# Design review: a nanobody against UPF0235 protein ENP96_06665

Target, the bacterial UPF0235 protein ENP96_06665: MAPRVPQSRSETIRLAIRVQPGAAKNEVTGYHGDALKVRLRARAQEGAANDALLRFLAELFRLPRSAIEILHGHASRDKLIAIHTQDPERVLETLQRLLPESQPLRVAPAARPPKP

Starting nanobody, numbered sequentially rather than by an antibody scheme: QVQLQESGGGLVQAGGSLRLSCAASGTIFSLYVAGWYRQAPGKERELVASITSGGSTNYADSVKGRFTISRDNAKNTVYLQMNSLKPEDTAVYYCAVRLQNRPGVTPDKMYWGQGTQVTVSS

Computed backbone of the complex, before any changes:
């Protein structure tokens, strides 16, 4: 008997992001450690940087601002971000397109099968 | 939305072989880890084999050496070659995919096919 798994429900994708404020433009530039590096025009003040980050991600992924939240790191440059979307592969496609070829979206060394 | 369709199941005598196929649509398949799971009556669903977008594989101990998972990203298809089949391999086999977990990016949703029956007679 087949499982009853809803295949159209929204999903949460978590992004680990290292923010570099005070930049000339907003951009995704590569990696800082295992986090995605994002440069922002905003000042290095918590509220301004957080606002700029969330607006930038909303624009990048074409999602409403309410679909994007900071889970951890409000006062840190190292942030964990939740993206709530019905089209999670579009998030990956967008990141792959924006990252330079010298810093492509990395693949984990081994995938572990998720529990059913 | 992601849709998966399994094929290739059926009835086979012990010692025989079957090849399962799973066609994916509505997605960029090359972004996904793909796997085969199985569920026999009265048992929990278990992983049989998985393959990453880059081709790295993982197998359940009970099938190592007998089963081979492979993928063809150009055809959006994952395969399970099952050799030396035993009656204990009898189950419904499910194809499943999940966006590849990556440094800095953690998806959490798994997509399932409807299943294909494999019956191994003694």
């Amino acid at each position: 008997m087949a499982p009853r798994v809803p295949q159209s429900r929204s999903e949460t994708i978590r992004l680990a992001i290292r923010v570099q404020p005070g930049a000339a433009k907003n951009e995704v530039t590569g990696y800082h450690g295992d986090a995605l590096k994002v440069r922002l025009r905003a000042r290095a003040q918590e509220g301004a940087a957080n606002d700029a980050l969330l607006r930038f991600l909303a624009e990048l992924f074409r999602l409403p601002r309410s679909a994007i939240e900071i889970l951890h790191g409000h006062a840190s440059r190292d942030k964990l971000i939740a993206i709530h979307t019905q089209d999670p592969e579009r998030v990956l496609e967008t990141l792959q397109r924006l990252l330079p070829e010298s810093q492509p979206l990395r693949v984990a060394p081994a995938a572990r099968p998720p529990k059913p | 939305q992601v849709q998966l369709q399994e094929s290739g199941g059926g009835l086979v005598q012990a010692g025989g072989s079957l090849r399962l196929s799973c066609a994916a649509s509505g997605t960029i398949f090359s972004l996904y880890v793909a796997g085969w799971y199985r569920q026999a009556p009265g048992k929990e669903r278990e992983l049989v084999a998985s393959i990453t977008s880059g081709g790295s594989t993982n197998y359940a101990d009970s099938v190592k050496g007998r089963f081979t998972i492979s993928r063809d990203n150009a055809k959006n298809t994952v395969y399970l070659q099952m050799n030396s089949l035993k009656p204990e391999d009898t189950a419904v086999y499910y194809c499943a995919v999940r966006l590849q977990n990556r440094p800095g990016v953690t998806p959490d949703k798994m997509y399932w096919g409807q299943g294909t029956q494999v019956t191994v007679s003694s």

Every structure here, and every gain, loss or lack of change, is computed rather than measured.

## Trial 1: p.Lys109Asn

Lys109, in the binder's CDR3, rests against target Glu11. The substitution is predicted to improve binding and is kept. Asn109 still touches Glu11 and adds a hydrogen bond to the backbone of target Thr12, so a short amide seems to suit this strand edge in the current pose.

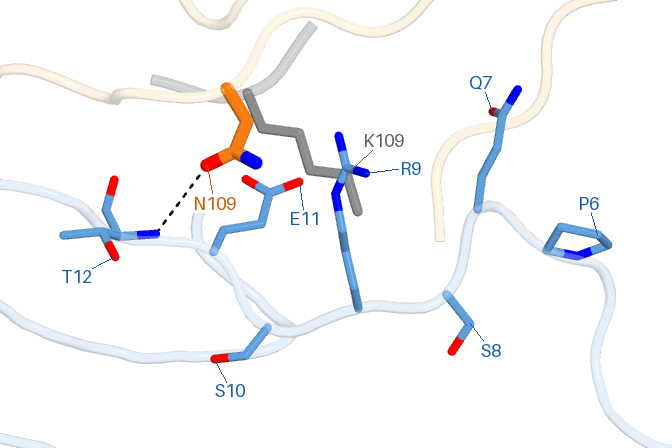
p.Lys109Asn near target Glu11 and Thr12, with the old side chain gray, the new one orange and target residues blue. In every panel, a dashed line is a polar contact in that particular model; the text counts only contacts that most of the models share.

## Trial 2: p.Ile28Arg + p.Pro107Ala

Ile28 in CDR1 meets target Glu89 through packing and a backbone hydrogen bond, while Pro107 in CDR3 only grazes target Thr12 and Ile13. The variant is a better predicted binder, and both substitutions carry forward. Arg28 keeps the hydrogen bond and forms a salt bridge with target Glu93, and Ala107 settles against target Glu11. Positive charge plausibly suits this acidic helix face, though either change could contribute.

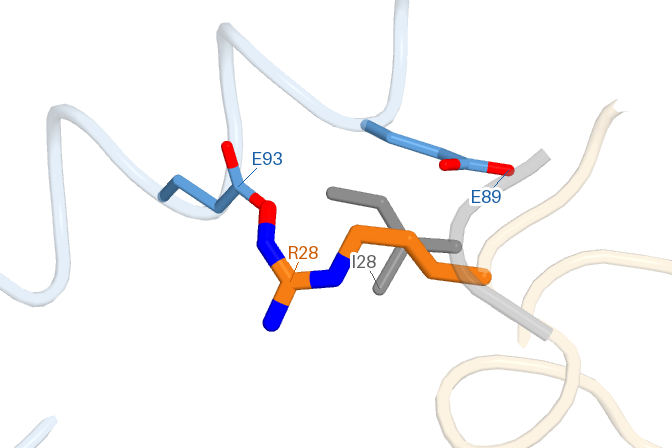
p.Ile28Arg beside target Glu89 and Glu93.

## Trial 3: p.Val33Phe + p.Thr106Asp

Val33 in CDR1 touches target Pro113, and Thr106 in CDR3 lies against target Arg14, pairing with it backbone to backbone. Predicted binding is far weaker, and the pair is dropped. No reliable pose emerges. Phenylalanine may be too bulky, or aspartate, a poor strand former, may unsettle the pairing.

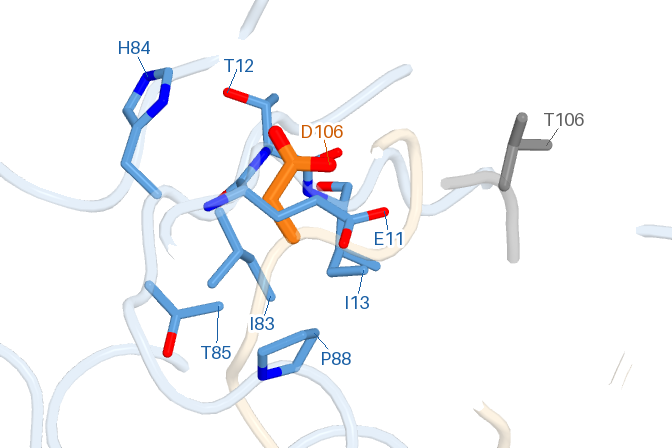
p.Thr106Asp laid onto the earlier pose, near target Glu11, Thr12 and Ile13.

## Trial 4: p.Arg28Tyr

Binder Arg28 holds the salt bridge to target Glu93. Replacing it is predicted to be severely damaging, so arginine stays. Tyr28 touches both target glutamates and hydrogen-bonds to Glu93, but loses the salt bridge and the backbone bond to Glu89. A neutral ring appears a poor replacement for a flexible cation here.

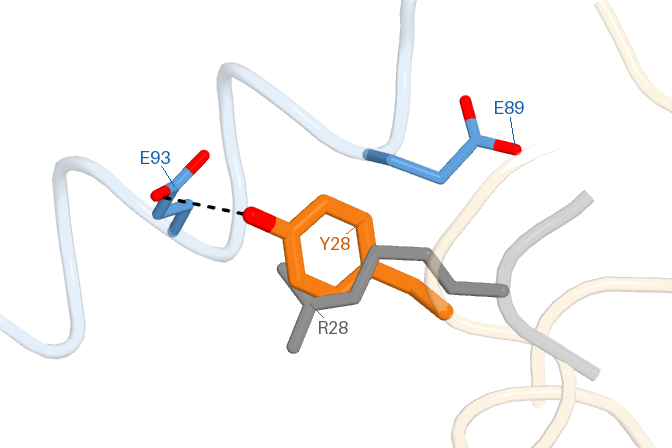
p.Arg28Tyr beside target Glu89 and Glu93.

## Trial 5: p.Tyr32Glu + p.Arg98Lys

Tyr32 in CDR1 packs and hydrogen-bonds with target Glu89. Arg98 in CDR3 bonds to the backbone of target Arg112 and touches Pro114. This is a much poorer predicted binder and is discarded. The complex cannot be placed with confidence. Repulsion between binder Glu32 and target Glu89 is plausible, but lysine may also fail to reproduce arginine's contacts.

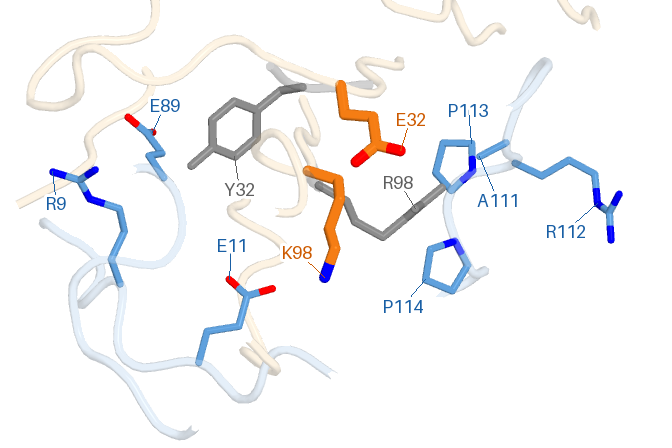
p.Tyr32Glu + p.Arg98Lys laid onto the earlier pose, near target Glu89, Arg112 and Pro114.

## Trial 6: p.Met110Val

Met110 in CDR3 lies against Pro113 and Pro114 in the target's tail. The substitution is predicted to be tolerated but brings no gain, so it is not adopted. Val110 retains only Pro114, and binder Tyr37 and Ser50 also lose hold of Pro113, suggesting that those contacts matter little.

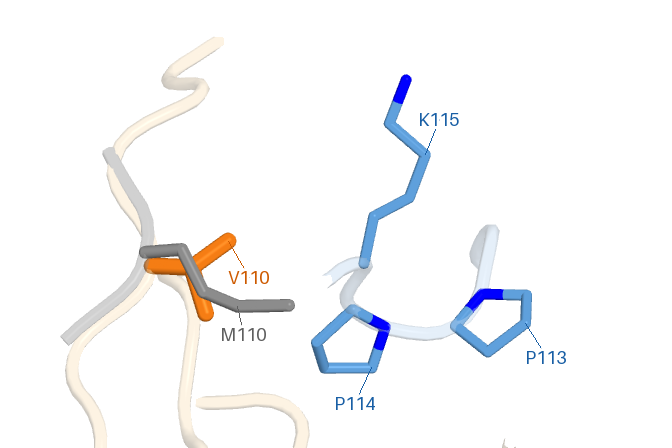
p.Met110Val beside target Pro113 and Pro114.

## Trial 7: p.Arg28Asn + p.Met110Val

Binder Arg28 pairs with target Glu93, and Met110 touches the tail prolines. Together the substitutions are predicted to impair binding, and neither is kept. Asn28 retains only the backbone bond to target Glu89, while Val110 again touches Pro114. Since valine alone makes little difference, losing arginine's charge and reach is the likely cause.

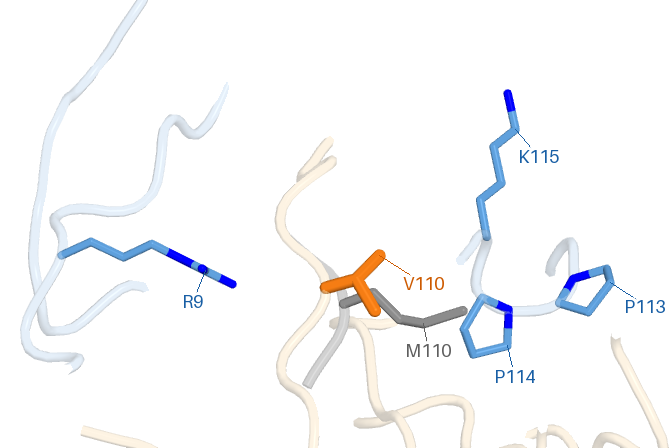
p.Met110Val near target Pro113, Pro114 and Lys115.

## Trial 8: p.Arg98Leu + p.Gln100Arg

In CDR3, Arg98 engages target Arg112 and Pro114, and Gln100 touches target Val107. Predicted binding falls sharply, leaving the best design so far unchanged. With no dependable pose, contacts cannot explain the result. Both variants lacking Arg98 fare badly, but each carries a second substitution.

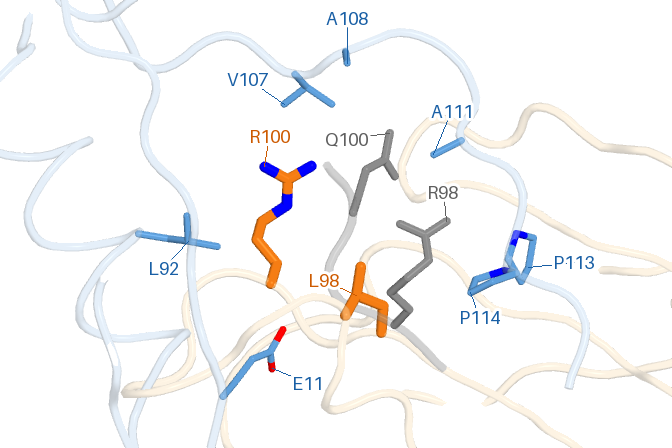
p.Arg98Leu + p.Gln100Arg laid onto the earlier pose, near target Val107 and Pro114.

## Trial 9: p.Gly104Ser + p.Tyr111Arg

Gly104 in CDR3 makes backbone hydrogen bonds with target Ala16 and Asp34. Tyr111, in the same loop, lies against target Gln7 and Arg9 and hydrogen-bonds to Glu11. The pair is predicted to be highly damaging and is set aside. In a shifted pose, Ser104 keeps the backbone bonds and presses on target Ala35 and Leu36, while Arg111 trades the tyrosine's contacts for a salt bridge with Glu11. Crowding at 104 or lost aromatic packing could be responsible.

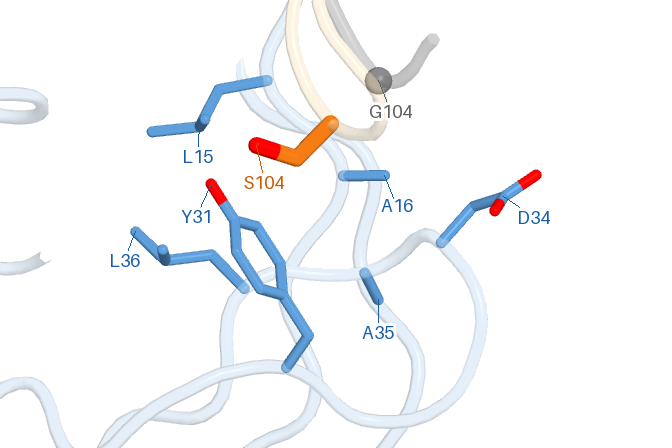
p.Gly104Ser among target Ala16, Asp34, Ala35 and Leu36.

## Trial 10: p.Arg102Ser

Arg102 in CDR3 rests on target Leu105 and Arg106. Predicted binding is essentially unchanged, and serine is not adopted. Ser102 still touches Leu105 and hydrogen-bonds to the backbone of Arg106, so the long, charged side chain seems dispensable.

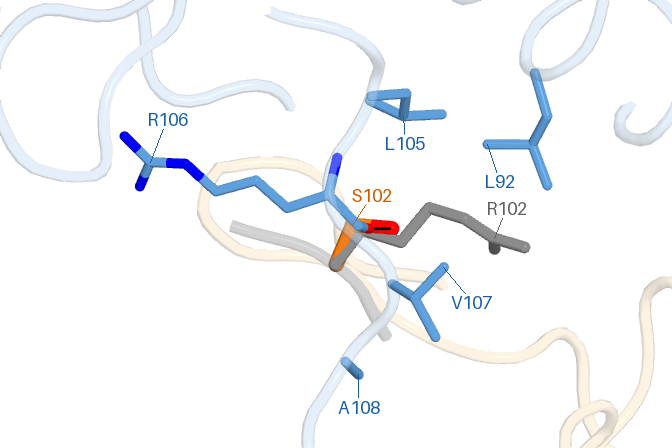
p.Arg102Ser beside target Leu105 and Arg106.

## Trial 11: p.Arg102Met + p.Asn109Lys

Binder Arg102 contacts target Leu105 and Arg106, while Asn109 bonds to the backbone of target Ser10 and engages Glu11. The combination is predicted to be advantageous and becomes the best design so far. The pose shifts, and Met102 now lies on Leu92 and Leu95 of the target helix, a natural setting for a flexible nonpolar chain. The restored Lys109 keeps asparagine's contacts and also reaches the backbone of target Ser8. Given trial 1, the preference at 109 may depend on the pose, and the credit cannot be divided.

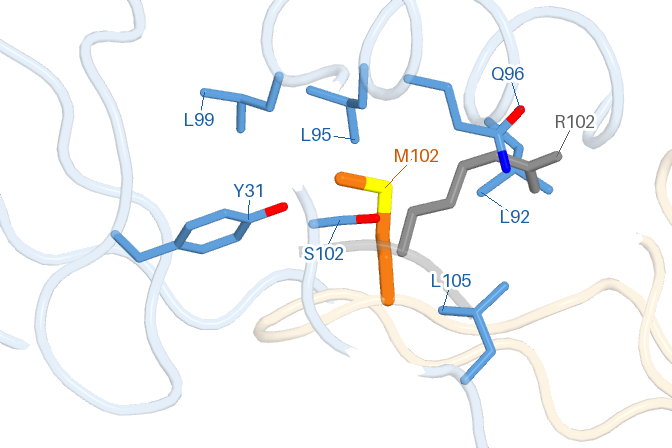
p.Arg102Met near target Leu92 and Leu95, with the old binder laid onto the new pose.

## Trial 12: p.Thr27Val + p.Pro103Val

Thr27 in CDR1 brushes target Glu89, and Pro103 in CDR3 touches target Tyr31 and Gln103. The predicted effect is neutral, so neither substitution is retained. Val27 remains peripheral. In another shifted pose, Val103 gains backbone bonds to target Tyr31 and Arg106, but binder Met102 leaves target Leu95 and Gly104 loses its bond to target Asp34. These changes may cancel out.

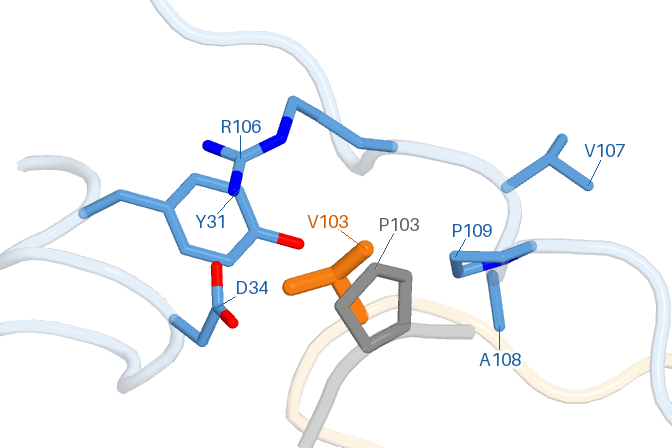
p.Pro103Val near target Tyr31, Asp34 and Arg106, with the old binder laid onto the new pose.

## Trial 13: p.Gln100Trp + p.Gly104Met

Binder Gln100 now touches target Leu105, and Gly104 bonds to the backbones of target Ala16 and Asp34. The result is a far poorer predicted binder, which is discarded. Trp100 merely skims target Arg106. Met104 keeps the backbone bonds and pushes against target Leu15, Tyr31, Ala35 and Leu36, while binder Gln1 and Val2 release the target's N-terminal segment. The added contacts may reflect crowding, although tryptophan could also be at fault.

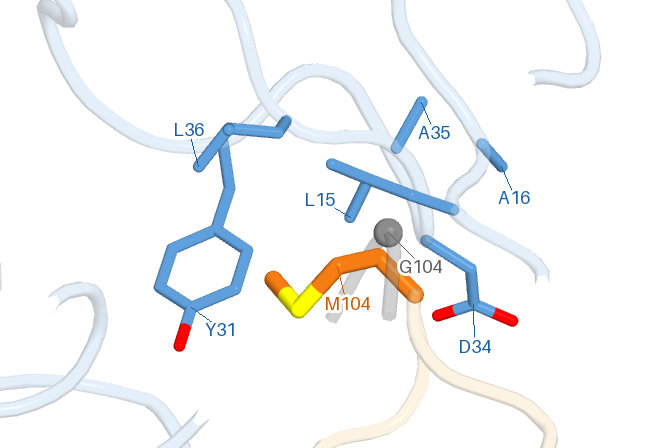
p.Gly104Met among target Leu15, Tyr31, Ala35 and Leu36.

## Trial 14: p.Ser50Leu + p.Gly104Ser

Ser50 in CDR2 has no lasting target contact, while Gly104 holds its backbone bonds to target Ala16 and Asp34. Predicted binding is weaker, and both original residues stay. Leu50 hardly reaches target Ala110 and Ala111. Ser104 again meets target Ala35 and Leu36, and neighboring Val105 loses target Leu15 and Leu95. A side chain at 104 may dislodge the loop, which fits all the replacements there, though none is tested alone.

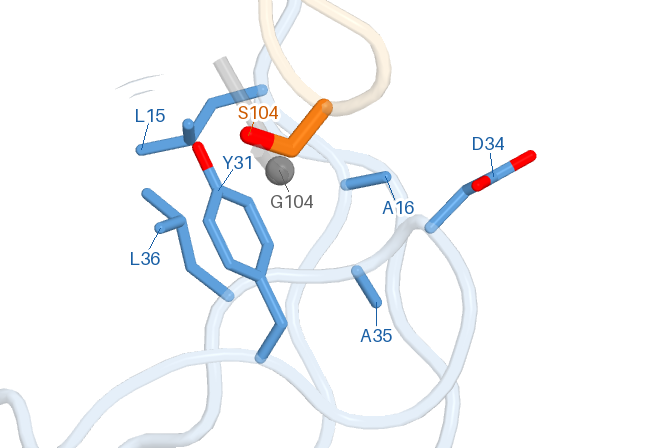
p.Gly104Ser beside target Ala35 and Leu36.

## Trial 15: p.Asn101Ile + p.Lys109Asn

Asn101 in CDR3 lightly touches target Leu105, and Lys109 engages target Ser8, Ser10 and Glu11. The pair is predicted to impair binding greatly and is dropped. Ile101 gains packing against target Arg106 and Ala108, while Asn109 loses only the bond to Ser8. These contacts do not explain so large a decline.

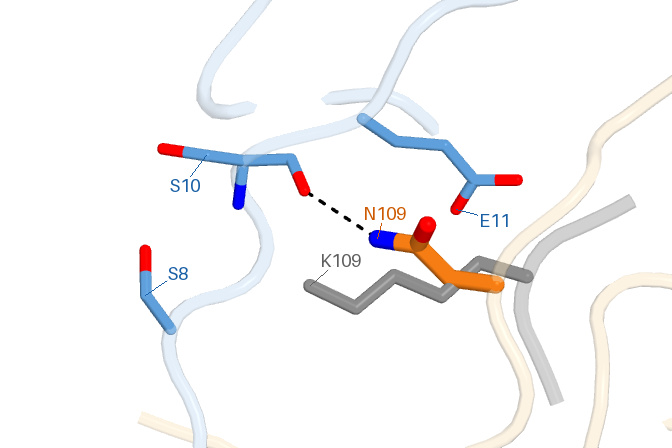
p.Lys109Asn near target Ser8, Ser10 and Glu11.

## Trial 16: p.Leu31Asp + p.Val105Ala

Leu31 in CDR1 lies across target Glu89 and Glu93, and Val105 in CDR3 sits among target Leu15, Leu36 and Leu95. This variant is a poorer predicted binder and goes no further. Both new side chains make only glancing contact. Aspartate brings negative charge to an acidic surface and alanine underfills a hydrophobic site, so either could account for the loss.

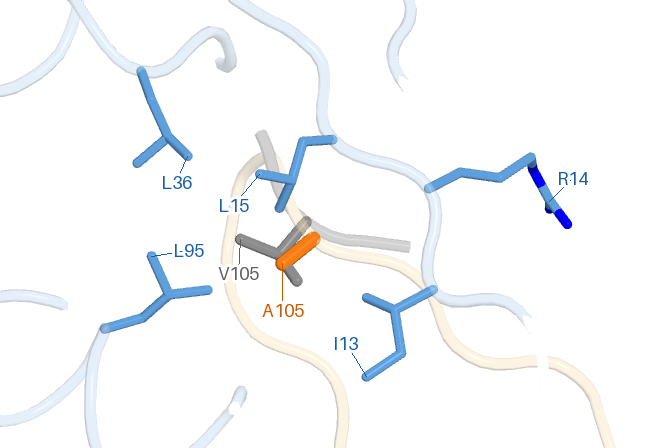
p.Val105Ala near target Leu15, Leu36 and Leu95.

## Trial 17: p.Leu31Val

Binder Leu31 rests on target Glu89 and Glu93. Shortening it is predicted to be damaging, so leucine remains. Val31 still touches both and adds target Leu92, but binder Val105 loses target Leu95. Leucine's length may seat the binder better against the helix, although the local contacts give no clear explanation.

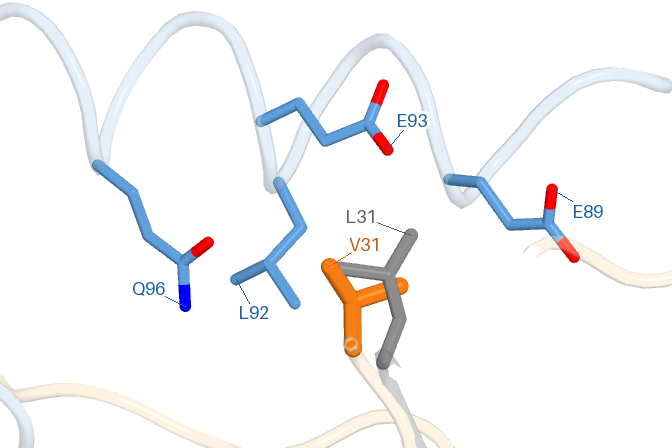
p.Leu31Val beside target Glu89, Leu92 and Glu93.

## Trial 18: p.Ser53Thr + p.Val105Leu

Ser53 in CDR2 grazes target Leu105, while binder Val105 contacts target Leu15, Leu36 and Leu95. Predicted binding is stronger, and both substitutions are kept. Thr53 only brushes target Pro104. The binder's new Leu105 gives up Leu36 but spans target Ile13, Leu15, Leu92 and Leu95. Better filling of this groove between strand and helix is the likelier reason, though it is not isolated.

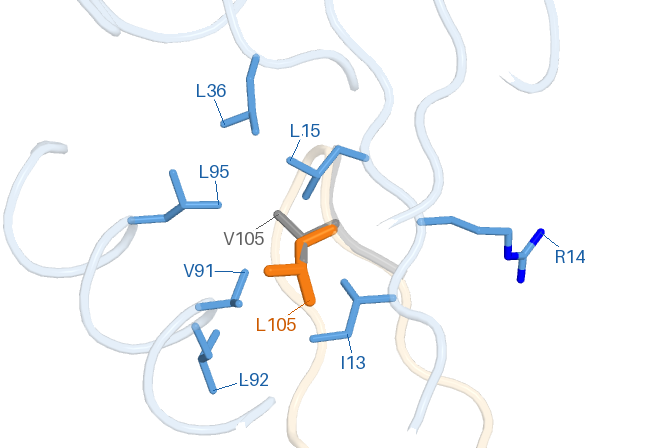
p.Val105Leu among target Ile13, Leu15, Leu92 and Leu95.

## Trial 19: p.Thr53Ser + p.Met102Phe

Binder Thr53 sits at the fringe of target Pro104, and Met102 contacts target Tyr31, Leu92 and Leu95. The substitutions are predicted to impair binding and are not kept. Ser53 has no steady contact, and Phe102 retains both leucines but exchanges Tyr31 for target Leu105. A rigid ring may fit less well than methionine, though losing threonine may also count.

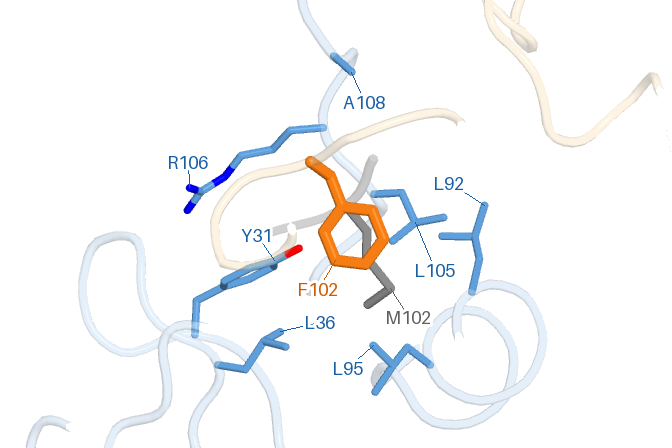
p.Met102Phe near target Tyr31, Leu92, Leu95 and Leu105.

## What the target wants from a binder

The best design overall comes from trial 18 and carries p.Ile28Arg + p.Ser53Thr + p.Arg102Met + p.Val105Leu + p.Pro107Ala. It is a far better predicted binder than the starting nanobody, with a confidently modelled interface.

Final sequence: QVQLQESGGGLVQAGGSLRLSCAASGTRFSLYVAGWYRQAPGKERELVASITTGGSTNYADSVKGRFTISRDNAKNTVYLQMNSLKPEDTAVYYCAVRLQNMPGLTADKMYWGQGTQVTVSS

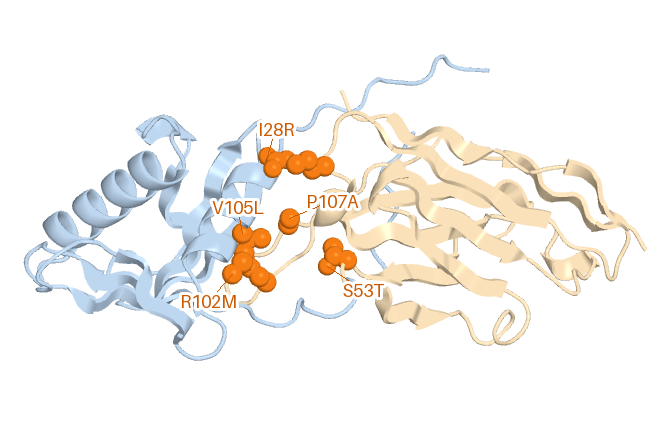
The final complex, with the target pale blue, the binder pale orange and side chains that differ from the start as orange spheres.

The predictions favor a CDR3 that combines hydrophobic packing with backbone pairing. Flexible nonpolar side chains, binder Met102 and Leu105, cover target Leu92 and Leu95, with the leucine also reaching Ile13 and Leu15. Binder Gly104 bonds to the backbones of target Ala16 and Asp34, and Thr106 to that of Arg14. Binder Lys109 and Tyr111 hold the target segment from Gln7 to Glu11, though the choice between lysine and asparagine at 109 appears to depend on context.

At target Glu89 and Glu93, the predictions favor a CDR1 with arginine at 28 for salt bridges, leucine at 31 for packing and tyrosine at 32 for hydrogen bonding.

The clearest things to avoid are tyrosine or asparagine at binder position 28 and valine at 31. Paired substitutions also argue, less firmly, against acids at 31, 32 or 106, any side chain at 104, alanine at 105, phenylalanine at 102 and replacing Arg98. Extra contacts alone are a poor guide, since several variants gain them while predicted binding weakens.